The target is copper resistance protein NlpE from Bacteroidota, possibly a single domain of it.

Target sequence: MKKVFTLGFAIFLTSLTISSFSQSACVEYHVTKCKNPDSKGYSVAEASRSALLLKGQTSEFRFTIYQGKDYRITICGEDALGPYLQYQIVDWETNEVLYDNKDYNYTKEFEFTVLMSKTVRIVVTIPSDSEDPASKSISLRPKSTSMGCIGVLIEEMITPKKGF

Starting nanobody, numbered sequentially along the chain: EVQLVESGGGLVQAGGSLGLSCSASGLLLGIIVMGWYRQAPGKQREFVARIRSDGNTEYADTVKGRFTISRDNAKNTVYLQMNSLKPEDTAVYYCSSRISPDTWYWGQGTLVTVSS

Predicted complex (target, then binder):
Amino acid sequence: MKKVFTLGFAIFLTSLTISSFSQSACVEYHVTKCKNPDSKGYSVAEASRSALLLKGQTSEFRFTIYQGKDYRITICGEDALGPYLQYQIVDWETNEVLYDNKDYNYTKEFEFTVLMSKTVRIVVTIPSDSEDPASKSISLRPKSTSMGCIGVLIEEMITPKKGF
Amino acid sequence: EVQLVESGGGLVQAGGSLGLSCSASGLLLGIIVMGWYRQAPGKQREFVARIRSDGNTEYADTVKGRFTISRDNAKNTVYLQMNSLKPEDTAVYYCSSRISPDTWYWGQGTLVTVSS
């Protein structure tokens, strides 16, 4: 073990080339493209993310949801990514899927209230061309890799109190 | 996917009371808005009551003061207590929830009949 310490410098590939949402050229895409004109008292949370993703790519980030808050989460993306943008809210500790917009016809917006704080992963999946029903008859065409900006807008507010 | 199941419907005399409940399953996060609609024979479905997760309520004018909506957030369950019932309250009562602006869920309905 000790005699091979110099070989440890041959570690490659797993460095900064692994893309994350925070390193994309799509800075602030979630602010400009995912907003709902009706704020309903929500404000944009700093956990919101924008990224440049490819069709077929899955990416995820960590987020803590807090008791006593309401959240509105919206996914949006450039046309090149297609309409079937998927995200899941997954319990960090149990891996239980708490919400999957695929089950709701890929609806873009979801609102929920939090009764107990927890850490989650937001898992974003862009379907590949092979998962697009419209593309399955064109297997002879050259494959194209489409990329585009995607946004996950996370909005929050303190849960309103009854009886102003 | 969310499924809504109503219970508590039945026959009751005018002036009487009846409690409805609706349980939502298939969603593990709190539903912000739940409510009740009703449809009498030959009429359009109409709003009855709505409750937010924060306890904020809204009622149709025709039921204010007689009906009370409440909820158990931990169970994603909504209740409708109906008092001072009138024959005009006879309808199929539907539980509703809204997951997003374009995604509404409805129960199968429960019949309430108010006899005079």
């Amino acid at each position: 073990m000790k005699k091979v310490f110099t070989l440890g410098f041959a570690i490659f590939l797993t460095s900064l080339t692994i893309s994350s949402f925070s390193q994309s050229a799509c800075v602030e895409y979630h602010v400009t493209k995912c907003k709902n004109p009706d704020s309903k008292g929500y404000s944009v949370a700093e956990a919101s993310r924008s990224a440049l993703l490819l069709k077929g790519q899955t990416s995820e980030f960590r987020f803590t949801i807090y008791q006593g808050k309401d959240y509105r989460i919206t996914i949006c993306g450039e046309d090149a990514l297609g309409p079937y943008l998927q995200y899941q809210i997954v319990d960090w500790e149990t891996n239980e899927v708490l919400y999957d917009n695929k089950d709701y016809n890929y609806t873009k917006e979801f609102e929920f209230t939090v009764l107990m704080s927890k850490t989650v992963r937001i898992v974003v999946t862009i379907p590949s061309d092979s998962e697009d029903p419209a593309s399955k008859s064109i297997s002879l065409r050259p494959k194209s890799t489409s990329m585009g900006c995607i946004g996950v807008l996370i909005e929050e507010m303190i849960t309103p109190k009854k009886g102003f | 996917e969310v499924q809504l199941v109503e219970s508590g419907g039945g026959l009751v005399q005018a002036g009487g009371s009846l409690g409805l409940s609706c349980s939502a399953s298939g969603l593990l996060l709190g539903i912000i808005v739940m409510g009740w609609y009703r449809q009498a024979p030959g009429k359009q479905r109409e709003f009855v009551a709505r409750i937010r997760s924060d306890g904020n309520t809204e009622y149709a004018d025709t039921v204010k003061g007689r009906f009370t909506i409440s909820r158990d957030n931990a169970k994603n369950t909504v209740y409708l207590q109906m008092n001072s019932l009138k024959p005009e309250d006879t309808a199929v009562y539907y539980c509703s929830s809204r997951i997003s602006p374009d995604t509404w869920y409805w129960g199968q309905g429960t019949l309430v009949t108010v006899s005079s």

All structures and changes in binding described here are computed predictions, not measurements.

## Mutant 1: positions 29 and 103

What happens when the nanobody takes Leu29 to Phe in CDR1 and Thr103 to Ile in CDR3?

The pair is predicted to destabilize the complex greatly, so the starting design remains the baseline. There, Leu29 nestles among the target's Leu98, Phe110 and Phe112, and Thr103 rests against target Tyr104. The mutant cannot be placed reliably on the target, and this comparison cannot separate the two mutations.

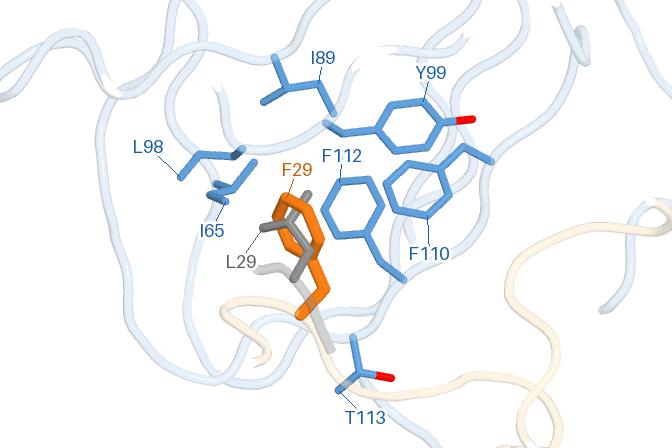
Leu29 to Phe, with the old side chain in gray, the new one in orange, and target residues including Leu98, Phe110 and Phe112 in blue. Each close-up shows one of several predicted models, with close polar atoms joined by dashes; the text goes by what most predictions agree on, which may be fewer bonds.

## Mutant 2: position 29

What does Leu29 to Phe do alone?

It is predicted to diminish binding sharply and is discarded. Again no reliable binding arrangement emerges, so this mutation suffices to explain the previous loss. Phenylalanine is hydrophobic too, but its rigid ring may not fit where leucine meets target Leu98, Phe110 and Phe112.

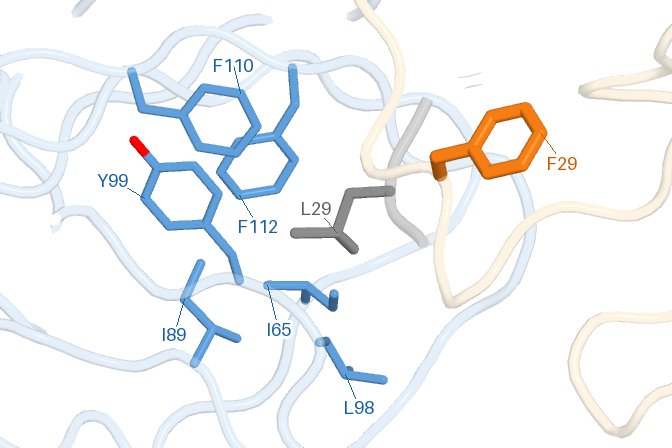
Leu29 to Phe among target Ile89, Leu98, Phe110 and Phe112.

## Mutant 3: position 101

How does Pro101 to Ser in CDR3 fare?

This mutation is predicted to stabilize the complex and joins the baseline. Proline simply leans on target Glu109. Serine hydrogen-bonds to that glutamate and adds backbone hydrogen bonds to target Glu109 and Glu111. Its hydroxyl and backbone NH, both absent in proline, probably suit this acidic patch.

Elsewhere, binder Leu28 gains a backbone hydrogen bond with target Leu98, while Leu29 and Val33 reach target Ile89 and Phe164, respectively. Some contacts lapse, including the hydrogen bond from Ser100 to target Thr107.

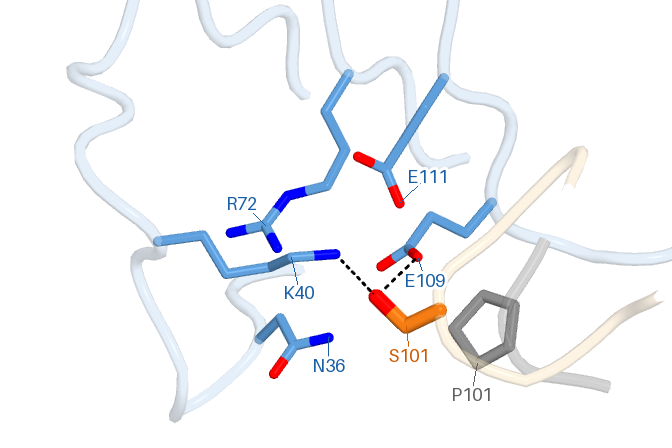
Pro101 to Ser near target Lys40, Arg72, Glu109 and Glu111.

## Mutant 4: position 26

Does Gly26 to Val in CDR1 make a difference?

Predicted binding is essentially unchanged, and the baseline keeps glycine. Gly26 grazes target Tyr104, and valine adds only faint contact with target Leu98 and Asp103, probably burying too little surface to matter. Elsewhere, some packing is exchanged for hydrogen bonds.

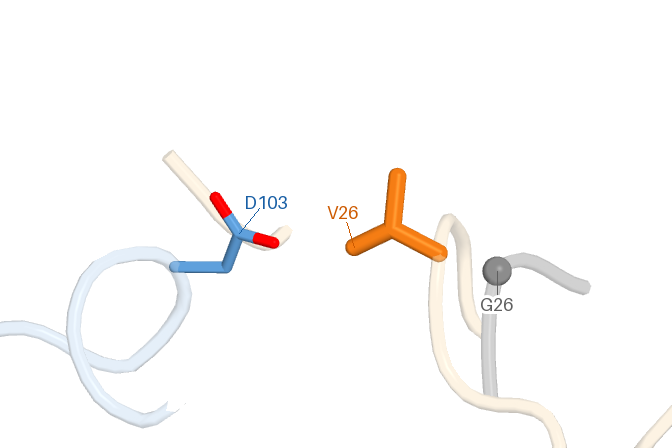
Gly26 to Val beside target Asp103.

## Mutant 5: positions 27 and 29

What follows from Leu27 to Phe and Leu29 to Asp, both in CDR1?

Together they are predicted to destabilize the complex severely, and neither is kept. Baseline Leu27 touches target Tyr99 and Phe110, while Leu29 sits among target Ile89, Leu98, Phe110 and Phe112. The mutant has no trustworthy bound structure. Putting aspartate's charge into that oily patch is a likely cause, although Phe27 may contribute.

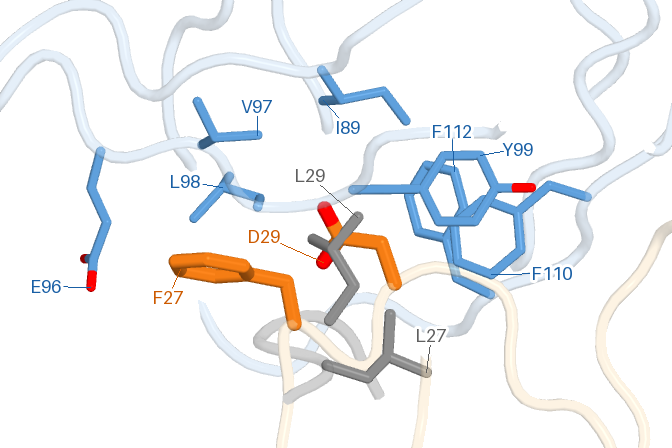
Leu27 to Phe and Leu29 to Asp, overlaid on the baseline's pose, near target Leu98, Tyr99, Phe110 and Phe112.

## Mutant 6: positions 50 and 100

What about Arg50 to Leu in CDR2 with Ser100 to Pro in CDR3?

This combination is predicted to diminish binding greatly, so the baseline stands. Arg50 lies against target Phe164 and Ser100 against target Glu109, but their replacements cannot be located with confidence. Proline might distort CDR3, or leucine might lack arginine's reach.

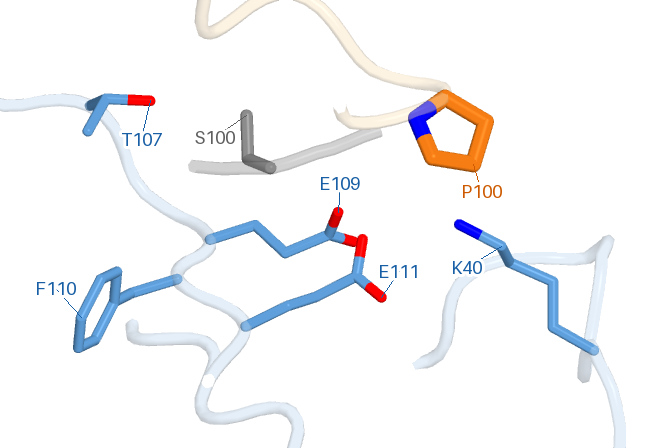
Ser100 to Pro, overlaid on the baseline's pose, near target Thr107, Glu109 and Glu111.

## Mutant 7: position 28

How does the complex respond to Leu28 to Tyr in CDR1?

Its predicted stability hardly moves, and leucine stays. Leu28 contacts target Glu96 and Leu98. Tyrosine gives up the former but preserves both the packing and the backbone hydrogen bond with the latter, suggesting that this position has room for a ring.

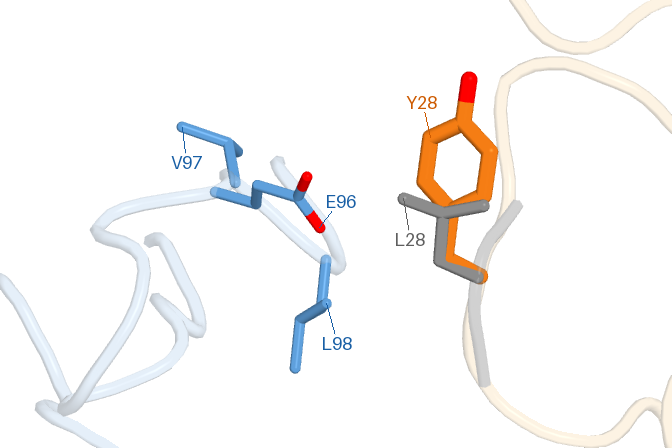
Leu28 to Tyr alongside target Glu96, Val97 and Leu98.

## Mutant 8: position 99

What is the effect of Ile99 to Leu in CDR3?

The swap is predicted to be neutral and is not adopted. Leucine retains isoleucine's contact with target Tyr104 and its backbone hydrogen bond with target Glu111, which may be enough here. Contact with target Phe110 disappears, as does the hydrogen bond between binder Leu28 and target Leu98, while binder Glu1 now meets Tyr104.

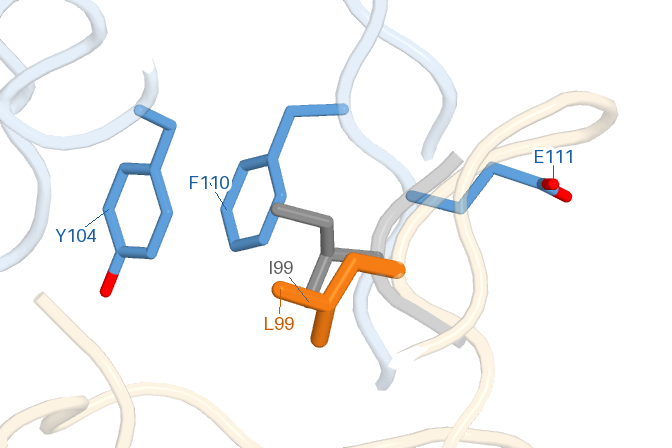
Ile99 to Leu near target Tyr104, Phe110 and Glu111.

## Mutant 9: positions 54 and 56

What do Asp54 to Gln and Asn56 to Gly do in CDR2?

They are predicted to boost binding strongly, and both enter the baseline. Asp54 contacts target Lys161, whereas Gln54 settles against target Thr159. Position 56 trades contact with target Phe164 for a backbone-to-backbone hydrogen bond with Lys161. Binder Ser53 also gains a hydrogen bond to target Thr113, although Leu28 loses its bond to target Leu98 and Ile32 parts from target Asp70.

Glycine's flexibility may let the loop align with the target's C-terminal stretch, but the gain cannot be assigned to either mutation alone.

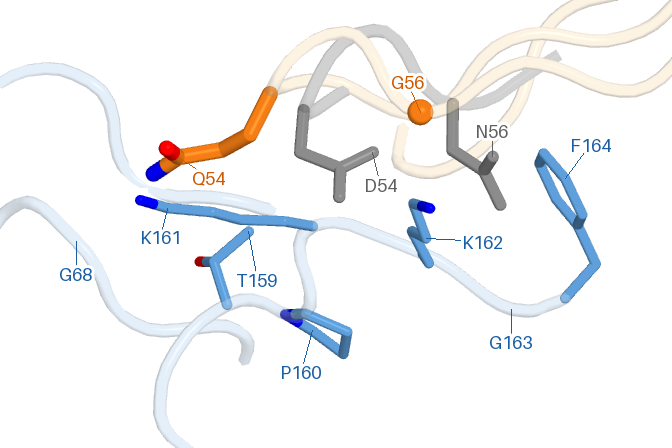
Asp54 to Gln and Asn56 to Gly beside target Thr159, Lys161 and Phe164.

## Mutant 10: positions 54 and 105

How do Gln54 to Thr in CDR2 and Tyr105 to Phe in CDR3 compare with the baseline?

Binding is predicted to stay about level, so neither is carried forward. Threonine still meets target Thr159 and adds a hydrogen bond to the backbone of target Pro160, perhaps only replacing one to water. Either ring at 105 lies against target Tyr104, suggesting that the binder's hydroxyl there is dispensable.

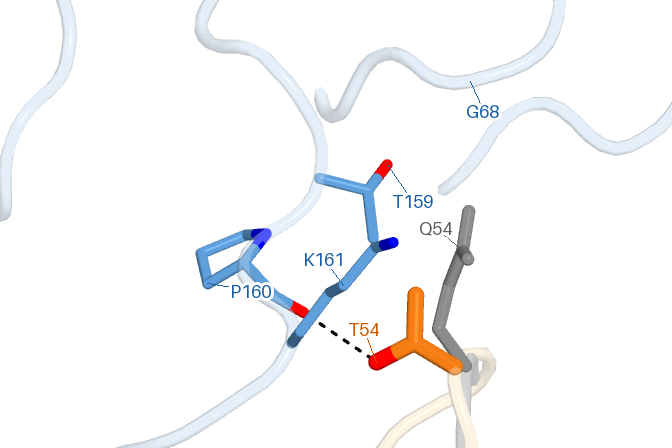
Gln54 to Thr near target Thr159, Pro160 and Lys161.

## Mutant 11: positions 53 and 100

What comes of Ser53 to Val in CDR2 plus Ser100 to Phe in CDR3?

These mutations are predicted to destabilize the complex drastically and are dropped. Baseline Ser53 hydrogen-bonds to target Thr113, and Ser100 sits against target Glu109. The mutant's placement is too uncertain to interpret. Valine lacks serine's hydroxyl and phenylalanine may crowd the target's strand, so either could be responsible.

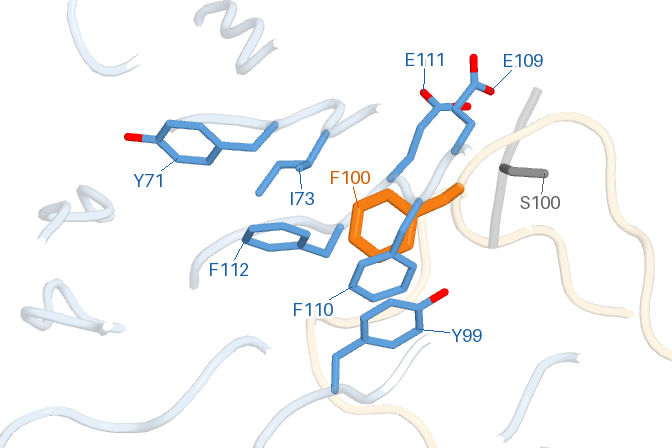
Ser100 to Phe, overlaid on the baseline's pose, near target Glu109, Phe110 and Glu111.

## Mutant 12: positions 27 and 32

What if CDR1 takes Leu27 to Val and Ile32 to Gly?

The pair is predicted to diminish binding, and the baseline is retained. Valine preserves leucine's contact with target Phe110. Glycine, however, forfeits isoleucine's packing against target Glu111 and Phe112 and only brushes target Thr113. The missing side chain at 32 seems the likelier cause, though it is not tested separately.

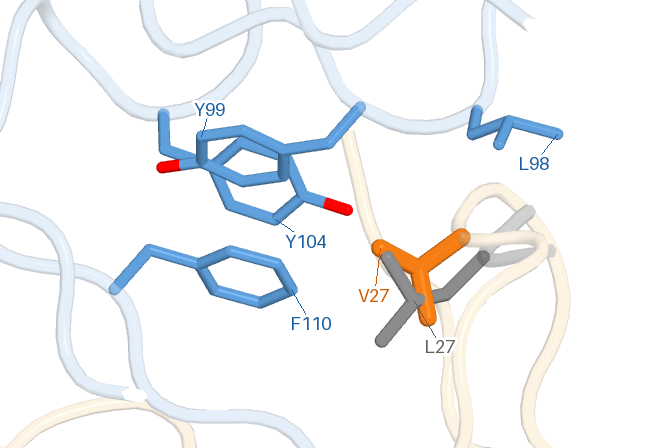
Leu27 to Val among target Leu98, Tyr99, Tyr104 and Phe110.

## Mutant 13: positions 55 and 101

Where do Gly55 to Leu in CDR2 and Ser101 to Asn in CDR3 lead?

They are predicted to destabilize the complex and are set aside. Position 55 only skims target Lys161 with either residue. Ser101 in this baseline hydrogen-bonds to target Arg72, Glu109 and Glu111, whereas asparagine keeps just the backbone bond to Glu109 and adds a bond to target Lys40. That thinner network may explain the loss, but binder Arg52 also loses its bond to the backbone of target Gly163, so CDR2 may play a part.

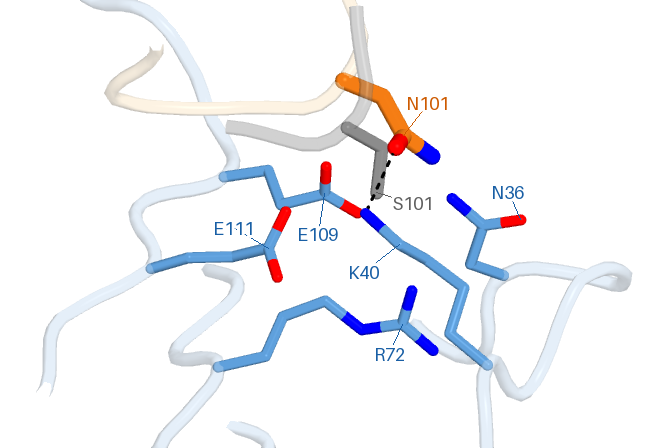
Ser101 to Asn near target Lys40, Arg72, Glu109 and Glu111.

## Mutant 14: position 26

What does Gly26 to Gln bring to CDR1?

It is predicted to leave binding much as it is, and glycine remains. The current baseline has a backbone hydrogen bond from Gly26 to target Tyr104. Glutamine makes no lasting contact, but a new backbone bond between binder Glu1 and target Asp103 may compensate.

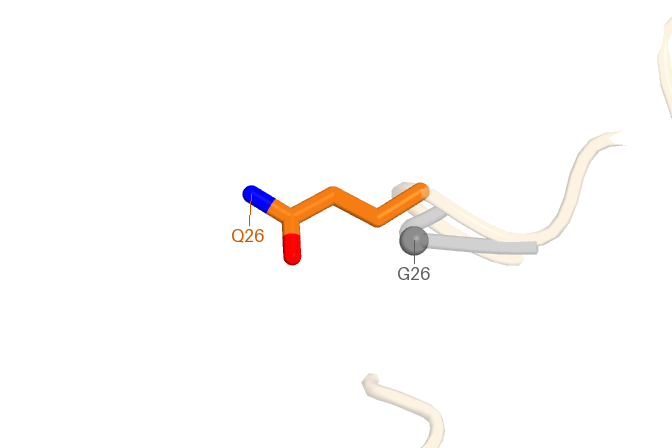
Gly26 to Gln, with no target residue near enough to draw.

## Mutant 15: position 26

And Gly26 to Ser, at the same spot?

No appreciable change in stability is predicted, so the baseline holds. The hydrogen bond to target Tyr104 gives way to a glancing contact, and binder Glu1 again pairs with the backbone of target Asp103. The results for valine, glutamine and serine suggest that this side chain matters little.

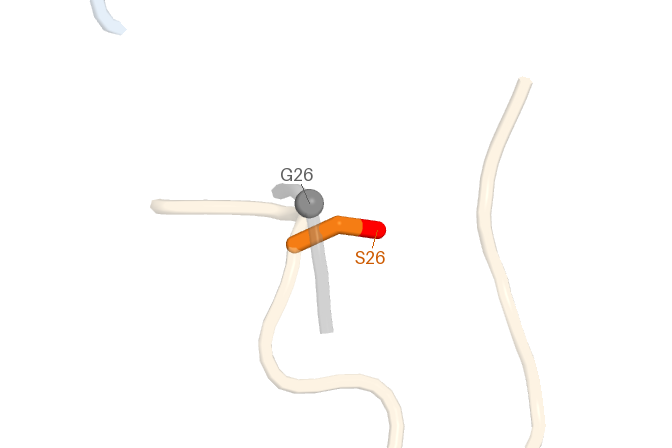
Gly26 to Ser, with no target residue within drawing distance.

## Mutant 16: positions 54 and 103

How do Gln54 to Gly in CDR2 and Thr103 to Leu in CDR3 fare?

The two are predicted to boost binding and become part of the baseline. Thr103 scarcely reaches target Thr107, while the larger, hydrophobic leucine rests against both it and target Tyr104. Gly54 loosens the contact with target Thr159. Binder Ile32 regains target Asp70, while hydrogen bonds from Arg52 to target Gly163 and from the Ser101 backbone to target Glu111 disappear. Leucine's added packing is a plausible source of the gain, though a more flexible CDR2 could also help.

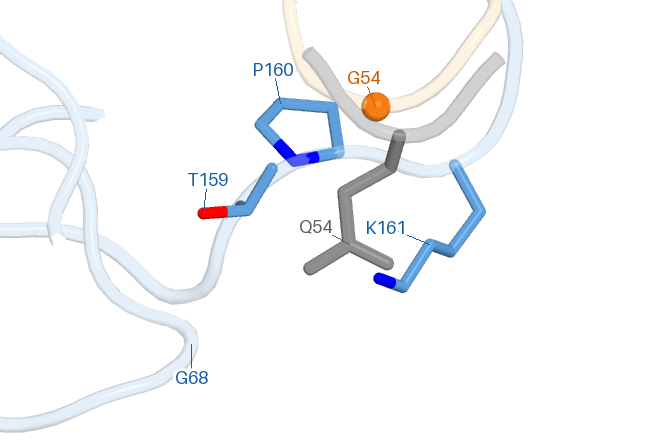
Gln54 to Gly beside target Thr159, Pro160 and Lys161.

## Mutant 17: positions 27 and 99

What results from Leu27 to Lys in CDR1 with Ile99 to Leu in CDR3?

This pairing is predicted to diminish binding and is not kept. Lysine abandons leucine's contact with target Phe110 and merely grazes target Leu98. Leu99 keeps isoleucine's partners, target Tyr104, Phe110 and Glu111, although binder Glu1 and Leu103 lose some packing. Since Ile99 to Leu alone appears neutral on an earlier baseline, the likelier cause is a charge replacing a hydrophobic contact at 27.

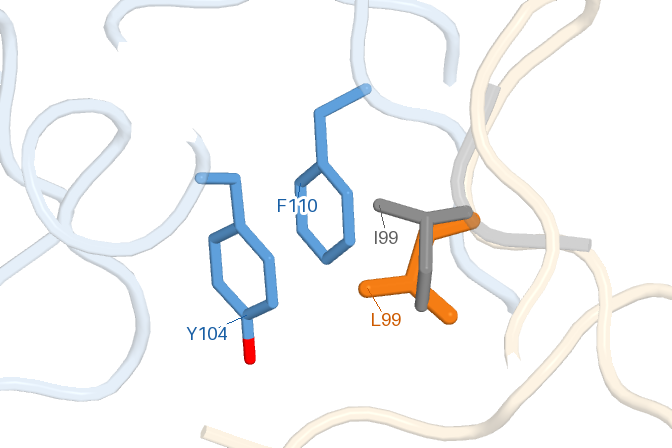
Ile99 to Leu beside target Tyr104 and Phe110.

## Mutant 18: position 33

What happens with Val33 to Arg in CDR1?

The complex is predicted to be about as stable as before, and valine stays. Arginine keeps the contact with target Phe164 and adds a salt bridge to target Glu111. The cost of desolvating and ordering a long, charged side chain may cancel that attraction.

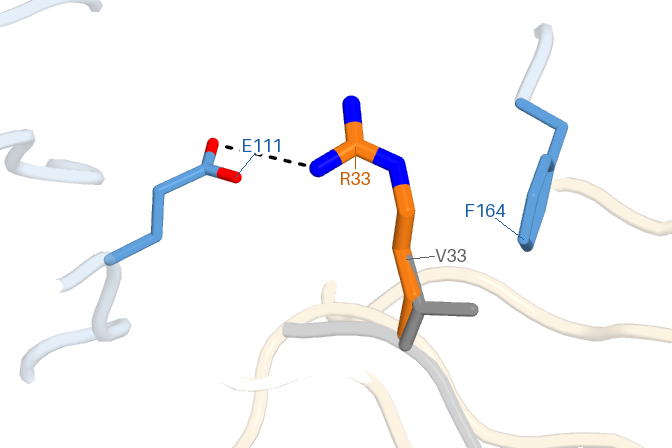
Val33 to Arg near target Glu111 and Phe164.

## What the predictions favor

The best design overall is predicted to bind far more strongly than the start. It carries Asp54 to Gly, Asn56 to Gly, Pro101 to Ser and Thr103 to Leu.

Its sequence: EVQLVESGGGLVQAGGSLGLSCSASGLLLGIIVMGWYRQAPGKQREFVARIRSGGGTEYADTVKGRFTISRDNAKNTVYLQMNSLKPEDTAVYYCSSRISSDLWYWGQGTLVTVSS

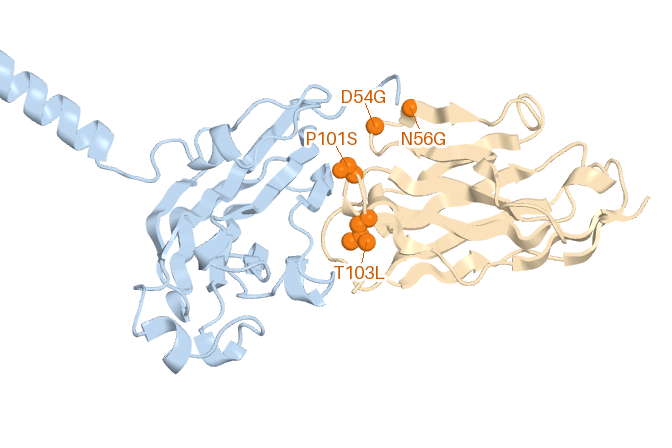
The whole final complex, with the target in pale blue, the binder in pale orange, and side chains that differ from the start as orange spheres.

In CDR1, the predictions favor aliphatic side chains. Leu29 is the clearest case, fitting among target Ile89, Leu98, Phe110 and Phe112. Leu27 and Ile32 appear to extend that hydrophobic contact, while Gly30 pairs with the backbone of target Thr113.

In CDR3, they favor a small hydrogen-bond donor, Ser101, facing target Glu109, with Ser100 retained beside it. Binder Ile99, Leu103 and Tyr105 supply hydrophobic surface around target Tyr104, and Ile99 pairs with the backbone of target Glu111.

In CDR2, the favored design has glycines at 54 and 56 near the target's C-terminal stretch, though each arrives with another mutation. It retains Arg50 against target Phe164, Arg52 in a salt bridge with target Asp70, and Ser53 against target Thr113.

Binder positions 26, 28 and 33 tolerate the replacements tried, without predicted benefit. The predictions argue most directly against phenylalanine at 29. With less certainty, because the evidence comes from paired mutations, they also disfavor charge at 27 or 29, loss of the side chain at 32, proline or a bulky ring at 100, and asparagine at 101.